Designing a minibinder against a Mycobacteroides abscessus DUF4352 protein

Our target was a DUF4352 domain-containing protein from Mycobacteroides abscessus: MRDGKFAFVVTQVERPGKTVGAANNQFMQEDAQGEWIVIHMTVTNIGKVSQSFWPSAQVLKVGDKSYESSSLAAMYLDSSHTDINPGNSIQVRVPFDVPEGAQPNKIILHDSSLSGGAAVTL

We started from this helical, 94-residue minibinder: SNSSDDYDELIKFLERILRMIKNPEQYKAIVKMMKKILKVLAKDDPGAAEVLPEVKKAGKKMKNGEASEEEIRKILDKLLRKLIRIVKKKKKKS

Predicted complex (target, then binder):
């Protein structure tokens, strides 16, 4: 799936439960209000210049409802990547705080918050 | 894991965040992270208790538009370095 300067491949939909981050380290954990869904993906820079990937641009869909990535959880999962050179790929994990039992059906993936996005059916 | 290992992990994480503070998109998350850590540490560390209000003040400046991105970057850099020093001291005592 493509959106401007990135190609995206979703590789896993992980449901780790209430808490993400480093196991048994209270300083490096974040609890969801509901529960976490963590989307694993390969992001490839298909453009001609270096690009950065930000979790804040990615939107998870549960039916007609939209969820942005949790910024603090994304920091603990190291979801942001800067200066991805043309042709390079990265593996990222992007966390979303959703109601318990939510069944996400789609993720809208962006190379920036201003792009129209690429939809990936989950 | 034990307290020393937890502090080691935290120090490495904070040092990585310090290298990323060129990205204004991260500033709100950095402030939230520091507040969370300092609230835990301030329960028994006077140094952490002194730094927590400074982080809250920085967050307010950002929210109110009272400082440029470069000014905020400098403030967060200083505060992160203070937090790292506090955690390093706690590691030495643990």

The site had three parts: a target loop carrying Asn25, Phe27 and Met28, a helix presenting Leu72, Met75 and Tyr76, and a flank around Trp54 and His81. The binder's first two helices lay across them. Binder Tyr7, Leu10, Ile37, Val40 and Leu41 gathered around target Phe27, while binder Phe13, Ile17, Ala29, Ile30 and Met33 covered the target helix.

Every structure and binding outcome here was computed, and nothing was measured. Each mutant was made from the best design so far, which I'll call the baseline.

With F13Y, I17R and A29G, the predicted complex seemed more loosely bound. Binder Tyr13 added hydrogen bonds to the backbone of target Met75 and Tyr76, and binder Arg17 formed a salt bridge with target Asp78. But Gly29 left the binder only grazing the target helix at that spot. Lost packing and glycine's flexibility may have outweighed the polar gains.

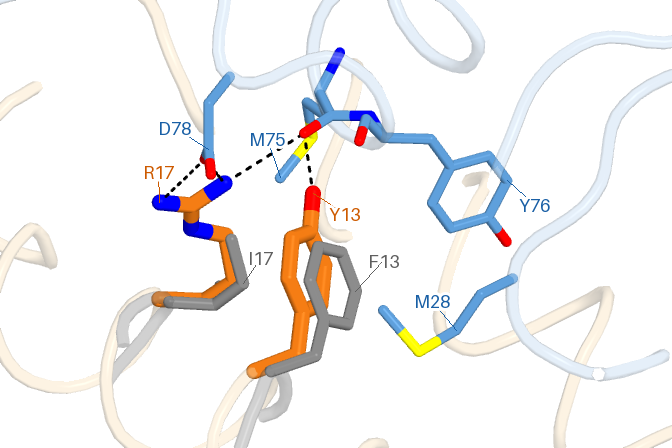
F13Y and I17R by target Met28, Met75, Tyr76 and Asp78, with old side chains gray, new ones orange and target residues blue. These views use one predicted model apiece and draw its polar contacts as dashes; the discussion ignores those that don't recur across predictions.

Basically, Y7W, L10I, F13G and E25D pushed predicted binding far downward. The binder could no longer be placed reliably, so we had no new contacts to read. One suspect was the loss of its Phe13 side chain, which had spanned target Met28, Met75 and Tyr76.

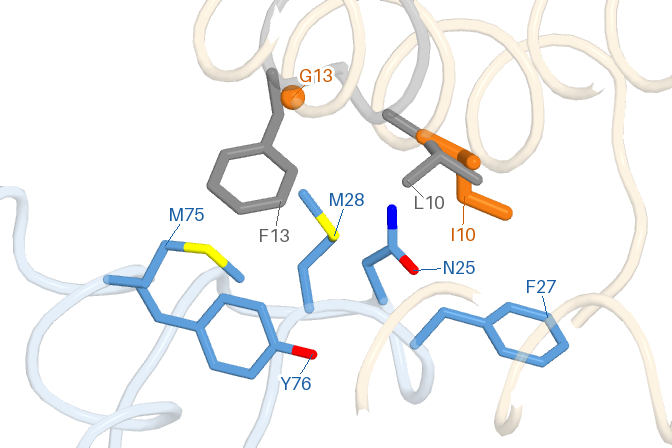
L10I and F13G by target Phe27, Met28, Met75 and Tyr76.

When we introduced E9D, K36M and L41Y, we saw looser predicted binding. The shorter binder Asp9 lost the hydrogen bond to target Asn25, and binder Met36 gave up polar links to target Gln29 and Glu30. Binder Tyr41 still met target Phe27, but binder Tyr7 no longer did, which suggested crowding.

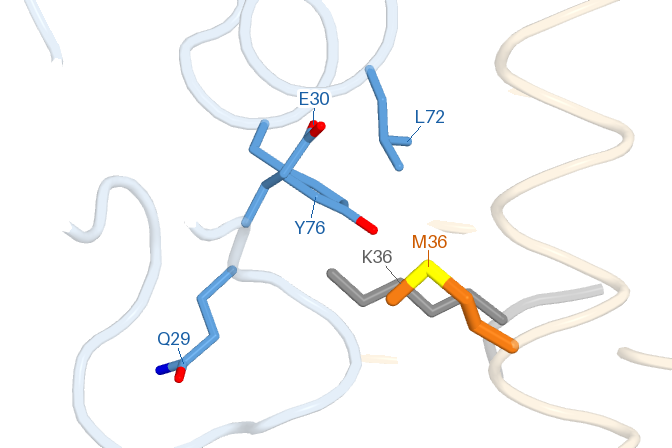
K36M by target Gln29, Glu30, Leu72 and Tyr76.

For L10D and V40L, the direction of predicted binding was downward. Binder Asp10 made hydrogen bonds to target Asn25 and Gln26, but it also put a charge against the oily Phe27 and Met28 there, probably at a cost in shedding water. Binder Leu40 only brushed the Phe27 ring that valine had rested on.

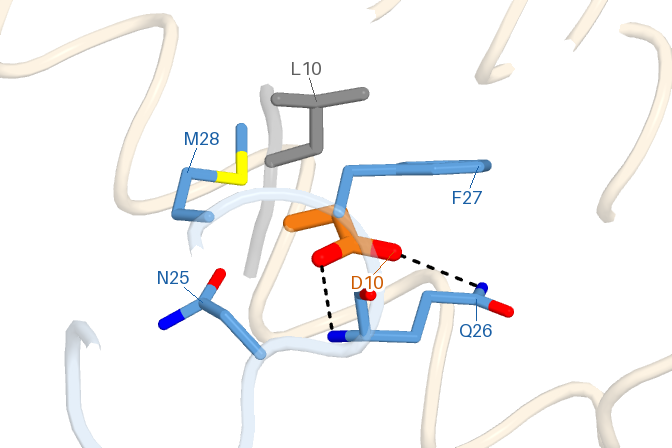
L10D by target Asn25, Gln26, Phe27 and Met28.

With R16Y, E25T, A29L and M33L, the modelled complex seemed more loosely bound. The two new leucines reached more of the target helix. However, the binder lost its Arg16 salt bridge to target Asp78 and its Ile30 contact with target Met75, and the added packing apparently did not compensate.

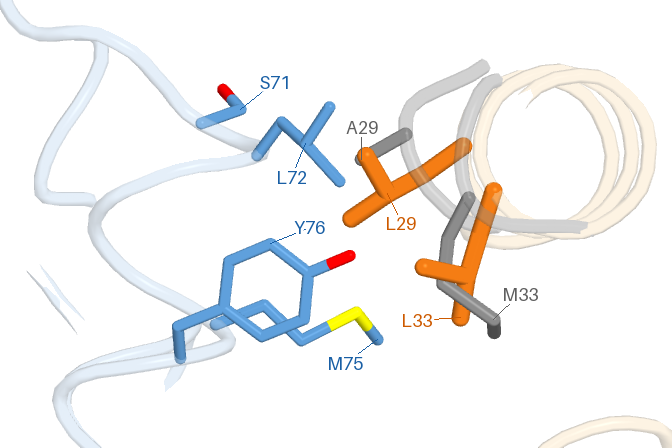
A29L and M33L by target Ser71, Leu72, Met75 and Tyr76.

Together, D6E, N23Y, E25R and E69D pushed predicted binding upward, and this mutant became the baseline. Binder Asn23 had hardly reached the target, whereas Tyr23 lay against target Trp54 and His81. Binder Glu6 and Arg25 kept their predecessors' contacts, and Asp69 had no lasting ones. A ring meeting two rings was an appealing explanation, though no change was tested alone.

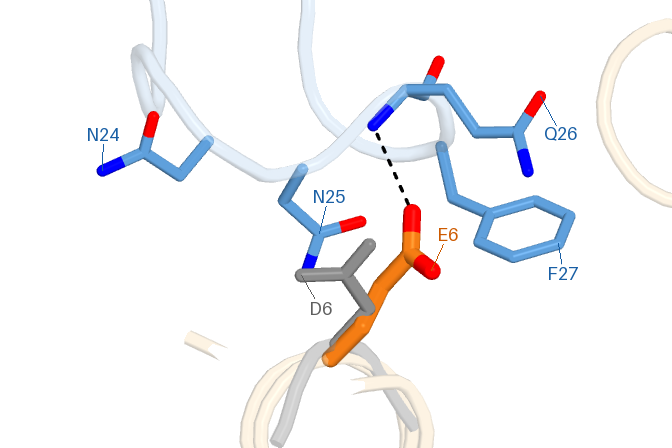
D6E by target Asn24, Asn25, Gln26 and Phe27.

When we introduced Q26L and V40M, we saw tighter predicted binding, and both changes joined the baseline. Binder Leu26 offered target Trp54 a nonpolar partner, though it lacked glutamine's contact with target Met75. Binder Met40 kept target Phe27 and also reached target Gln26, perhaps because a long, flexible side chain could follow the loop.

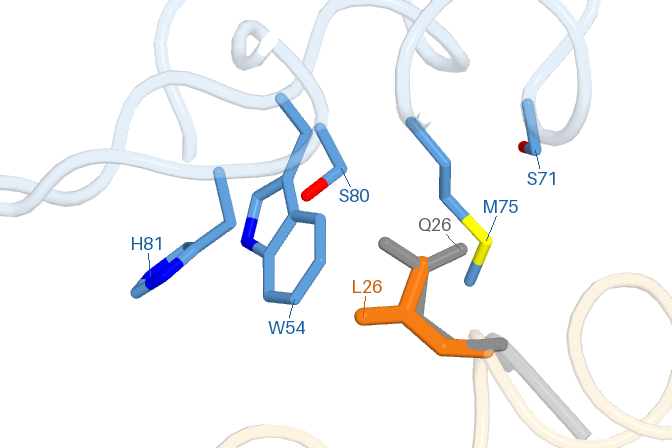
Q26L by target Trp54, Met75, Ser80 and His81.

For E9G and F13L, predicted binding had no clear direction, so the baseline stayed. Binder Gly9 lost the hydrogen bond to target Asn25, and binder Leu13 kept target Met28 and Tyr76 but not Met75. New hydrogen bonds from binder Glu6 and Arg16 to the target backbone may have balanced these losses.

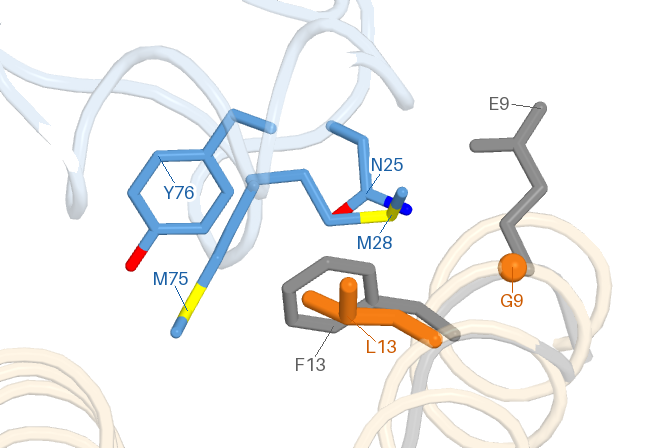
F13L and E9G by target Asn25, Met28, Met75 and Tyr76.

With E9L and M33Y, the computed complex seemed more loosely bound. Binder Leu9 lost the bond to target Asn25, but the glycine mutant had tolerated that. Binder Tyr33 kept target Leu72 and Tyr76 and added a hydrogen bond to the backbone of target Phe27. The contacts left this decline unexplained.

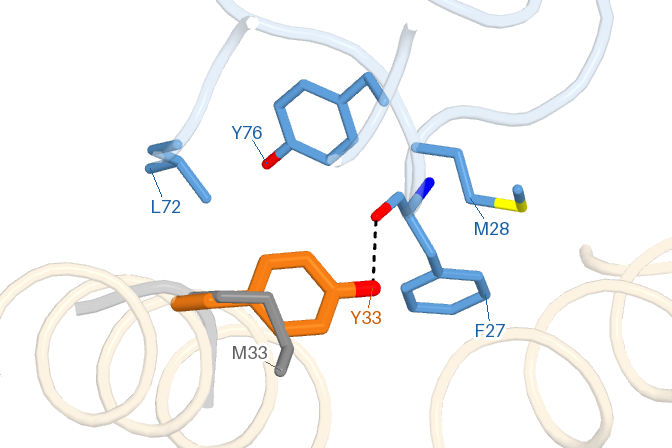
M33Y by target Phe27, Met28, Leu72 and Tyr76.

Basically, I17V, I21V and I86V moved predicted binding nowhere, and they were not kept. Binder Val17 still reached target Met75, and the other two positions had no lasting target contact before or after. Trimming these side chains seemed to matter little.

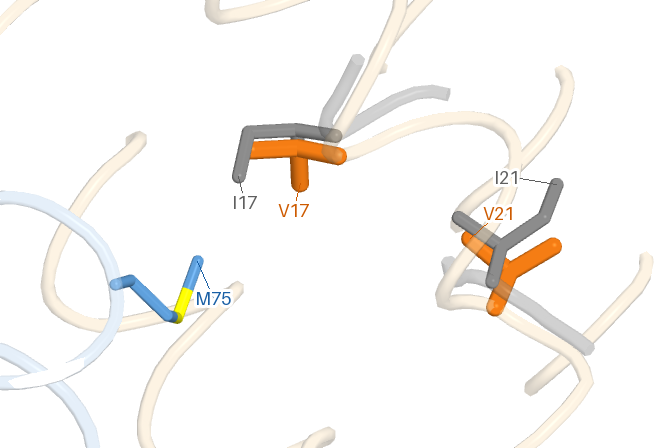
I17V and I21V, shown with target Met75.

When we introduced M20K and K32Q, we saw roughly steady predicted binding, and the baseline stood. Binder Lys20 lost methionine's contact with target Met75, and binder Gln32 only skimmed target Leu72, where lysine had rested. Those two contacts probably contributed little.

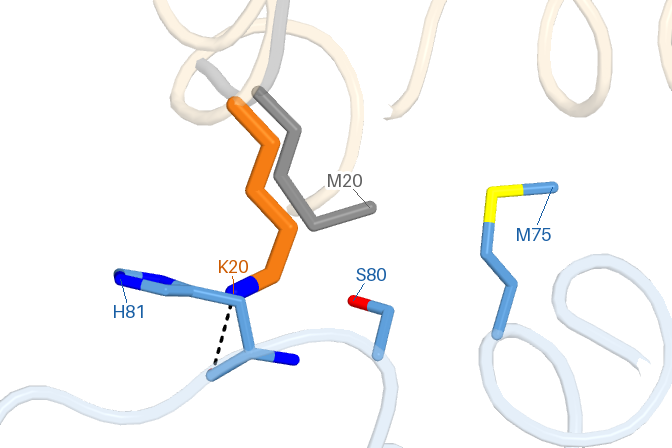
M20K by target Met75, Ser80 and His81.

For L10R, M20W, Y23F and I37Q, predicted binding headed downward. Binder Trp20 and Phe23 preserved the earlier packing. Binder Arg10 and Gln37, however, brought a charge and an amide up to target Phe27, and binder Tyr7 lost hold of it. Despite a hydrogen bond from that amide to the target backbone, the ring's surroundings may have become too polar.

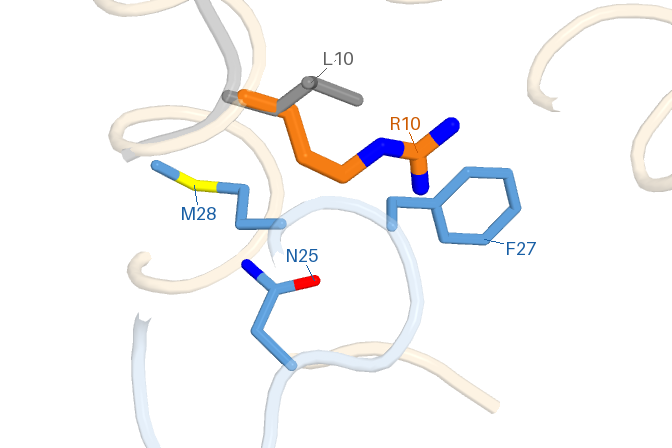
L10R by target Asn25, Phe27 and Met28.

With M33R and L41Y, the predicted complex seemed far more loosely bound. Binder Arg33 gained a salt bridge to target Glu30 and hydrogen bonds to target Gln29 and Tyr76, but abandoned target Leu72. Those bonds were probably poor payment for putting a charge on a hydrophobic patch. As in the earlier L41Y mutant, binder Tyr7 also came off target Phe27.

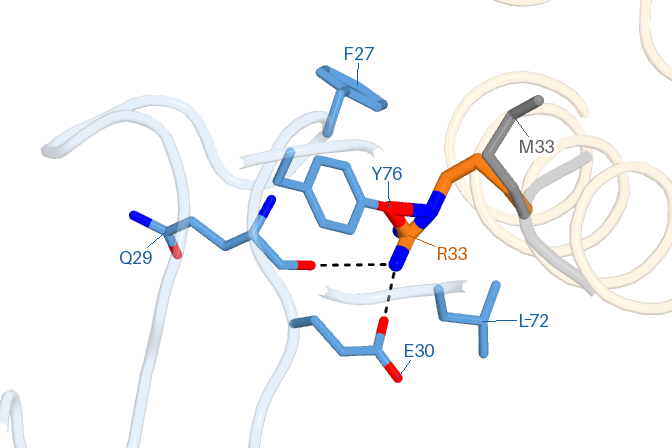
M33R by target Gln29, Glu30, Leu72 and Tyr76.

Together, E9L, M20E and L26V pushed computed binding downward. Binder Leu9 again lost the bond to target Asn25, and binder Glu20 traded target Met75 for a hydrogen bond to His81. Binder Val26 touched both target Trp54 and Met75, while binder Met33 slipped off target Tyr76. No single cause stood out.

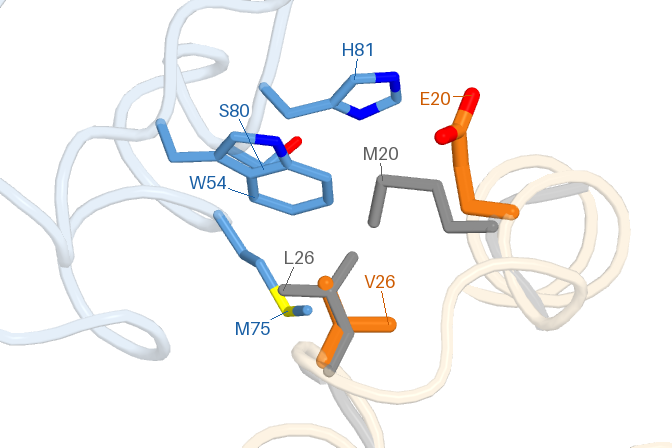
L26V and M20E by target Trp54, Met75, Ser80 and His81.

When we introduced Y7Q, Y23F and R25S, we saw looser predicted binding. Binder Phe23 kept tyrosine's contacts, but binder Gln7 left target Phe27. Binder Ser25 scarcely reached target Trp54 and lost the hydrogen bond to target Ser56. Uncovering two target rings was a plausible cause.

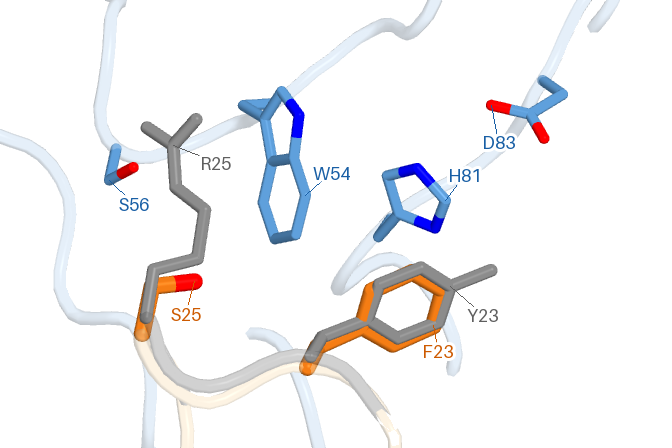
Y23F and R25S by target Trp54, Ser56, His81 and Asp83.

For E6S, L26A and L41I, the direction of modelled binding was downward. Binder Ser6 kept its backbone hydrogen bond to target Asn25 but no longer nestled against it. Binder Ala26 and Ile41 still met target Trp54 and Phe27, respectively. The small serine and alanine may simply have buried less surface.

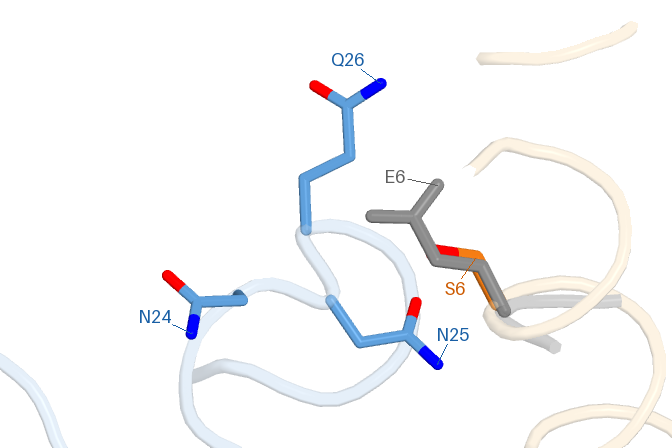
E6S by target Asn24, Asn25 and Gln26.

With F13M, Y23F and K36E, the predicted complex seemed more tightly bound, and this mutant became the baseline. Binder Met13 held target Met28 and Tyr76 while releasing Met75, and binder Phe23 stayed on target Trp54 and His81. Surprisingly, binder Glu36 replaced a salt bridge to target Glu30 with a like charge nearby. Gains along the loop may have outweighed that, since binder Glu6 now hydrogen-bonded to target Gln26 and binder Glu9 leaned on target Met28.

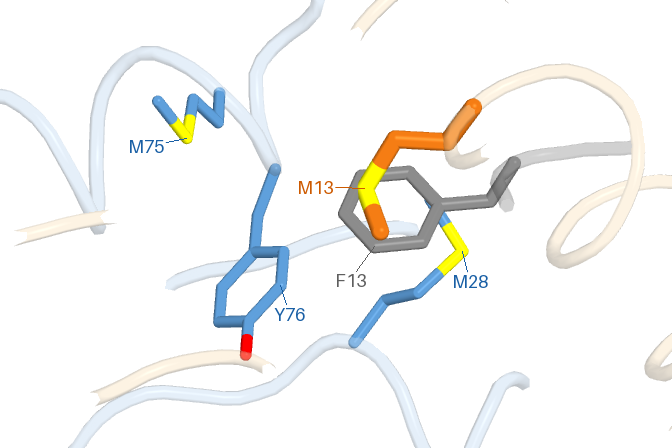
F13M by target Met28, Met75 and Tyr76.

That mutant was the best overall, with a confidently modelled interface and far better predicted binding than the start. It carried D6E, F13M, N23F, E25R, Q26L, K36E, V40M and E69D: SNSSDEYDELIKMLERILRMIKFPRLYKAIVKMMKEILKMLAKDDPGAAEVLPEVKKAGKKMKNGEASDEEIRKILDKLLRKLIRIVKKKKKKS

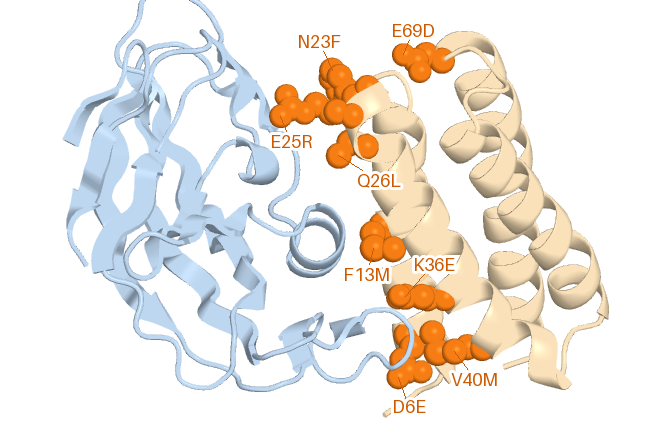
The whole final complex, with the target pale blue, the binder pale orange and side chains that differ from the start as orange spheres.

So what did this target want? The changes always came in groups, so the lessons are inferences, but the predictions favored nonpolar cover on all three parts of the site. Around target Phe27, that meant an aromatic binder Tyr7, aliphatic Leu10 and Leu41, and a long Met40. On the target helix, it meant a substantial hydrophobic residue at binder position 13, not necessarily aromatic, with isoleucine or valine at 17, a small Ala29 and a flexible Met33. Against target Trp54, it meant a ring at binder position 23, a long side chain at 25 and leucine at 26.

At the rim, the favored design kept polar contacts, with binder Glu6 on the target loop and binder Arg16 on target Asp78. The predictions argued against charges at binder positions 10 and 33, glycine at 13 or 29, tyrosine at 41, and changes that pulled binder Tyr7 off target Phe27. Extra hydrogen bonds and salt bridges generally did not rescue predicted binding once that hydrophobic cover was disturbed.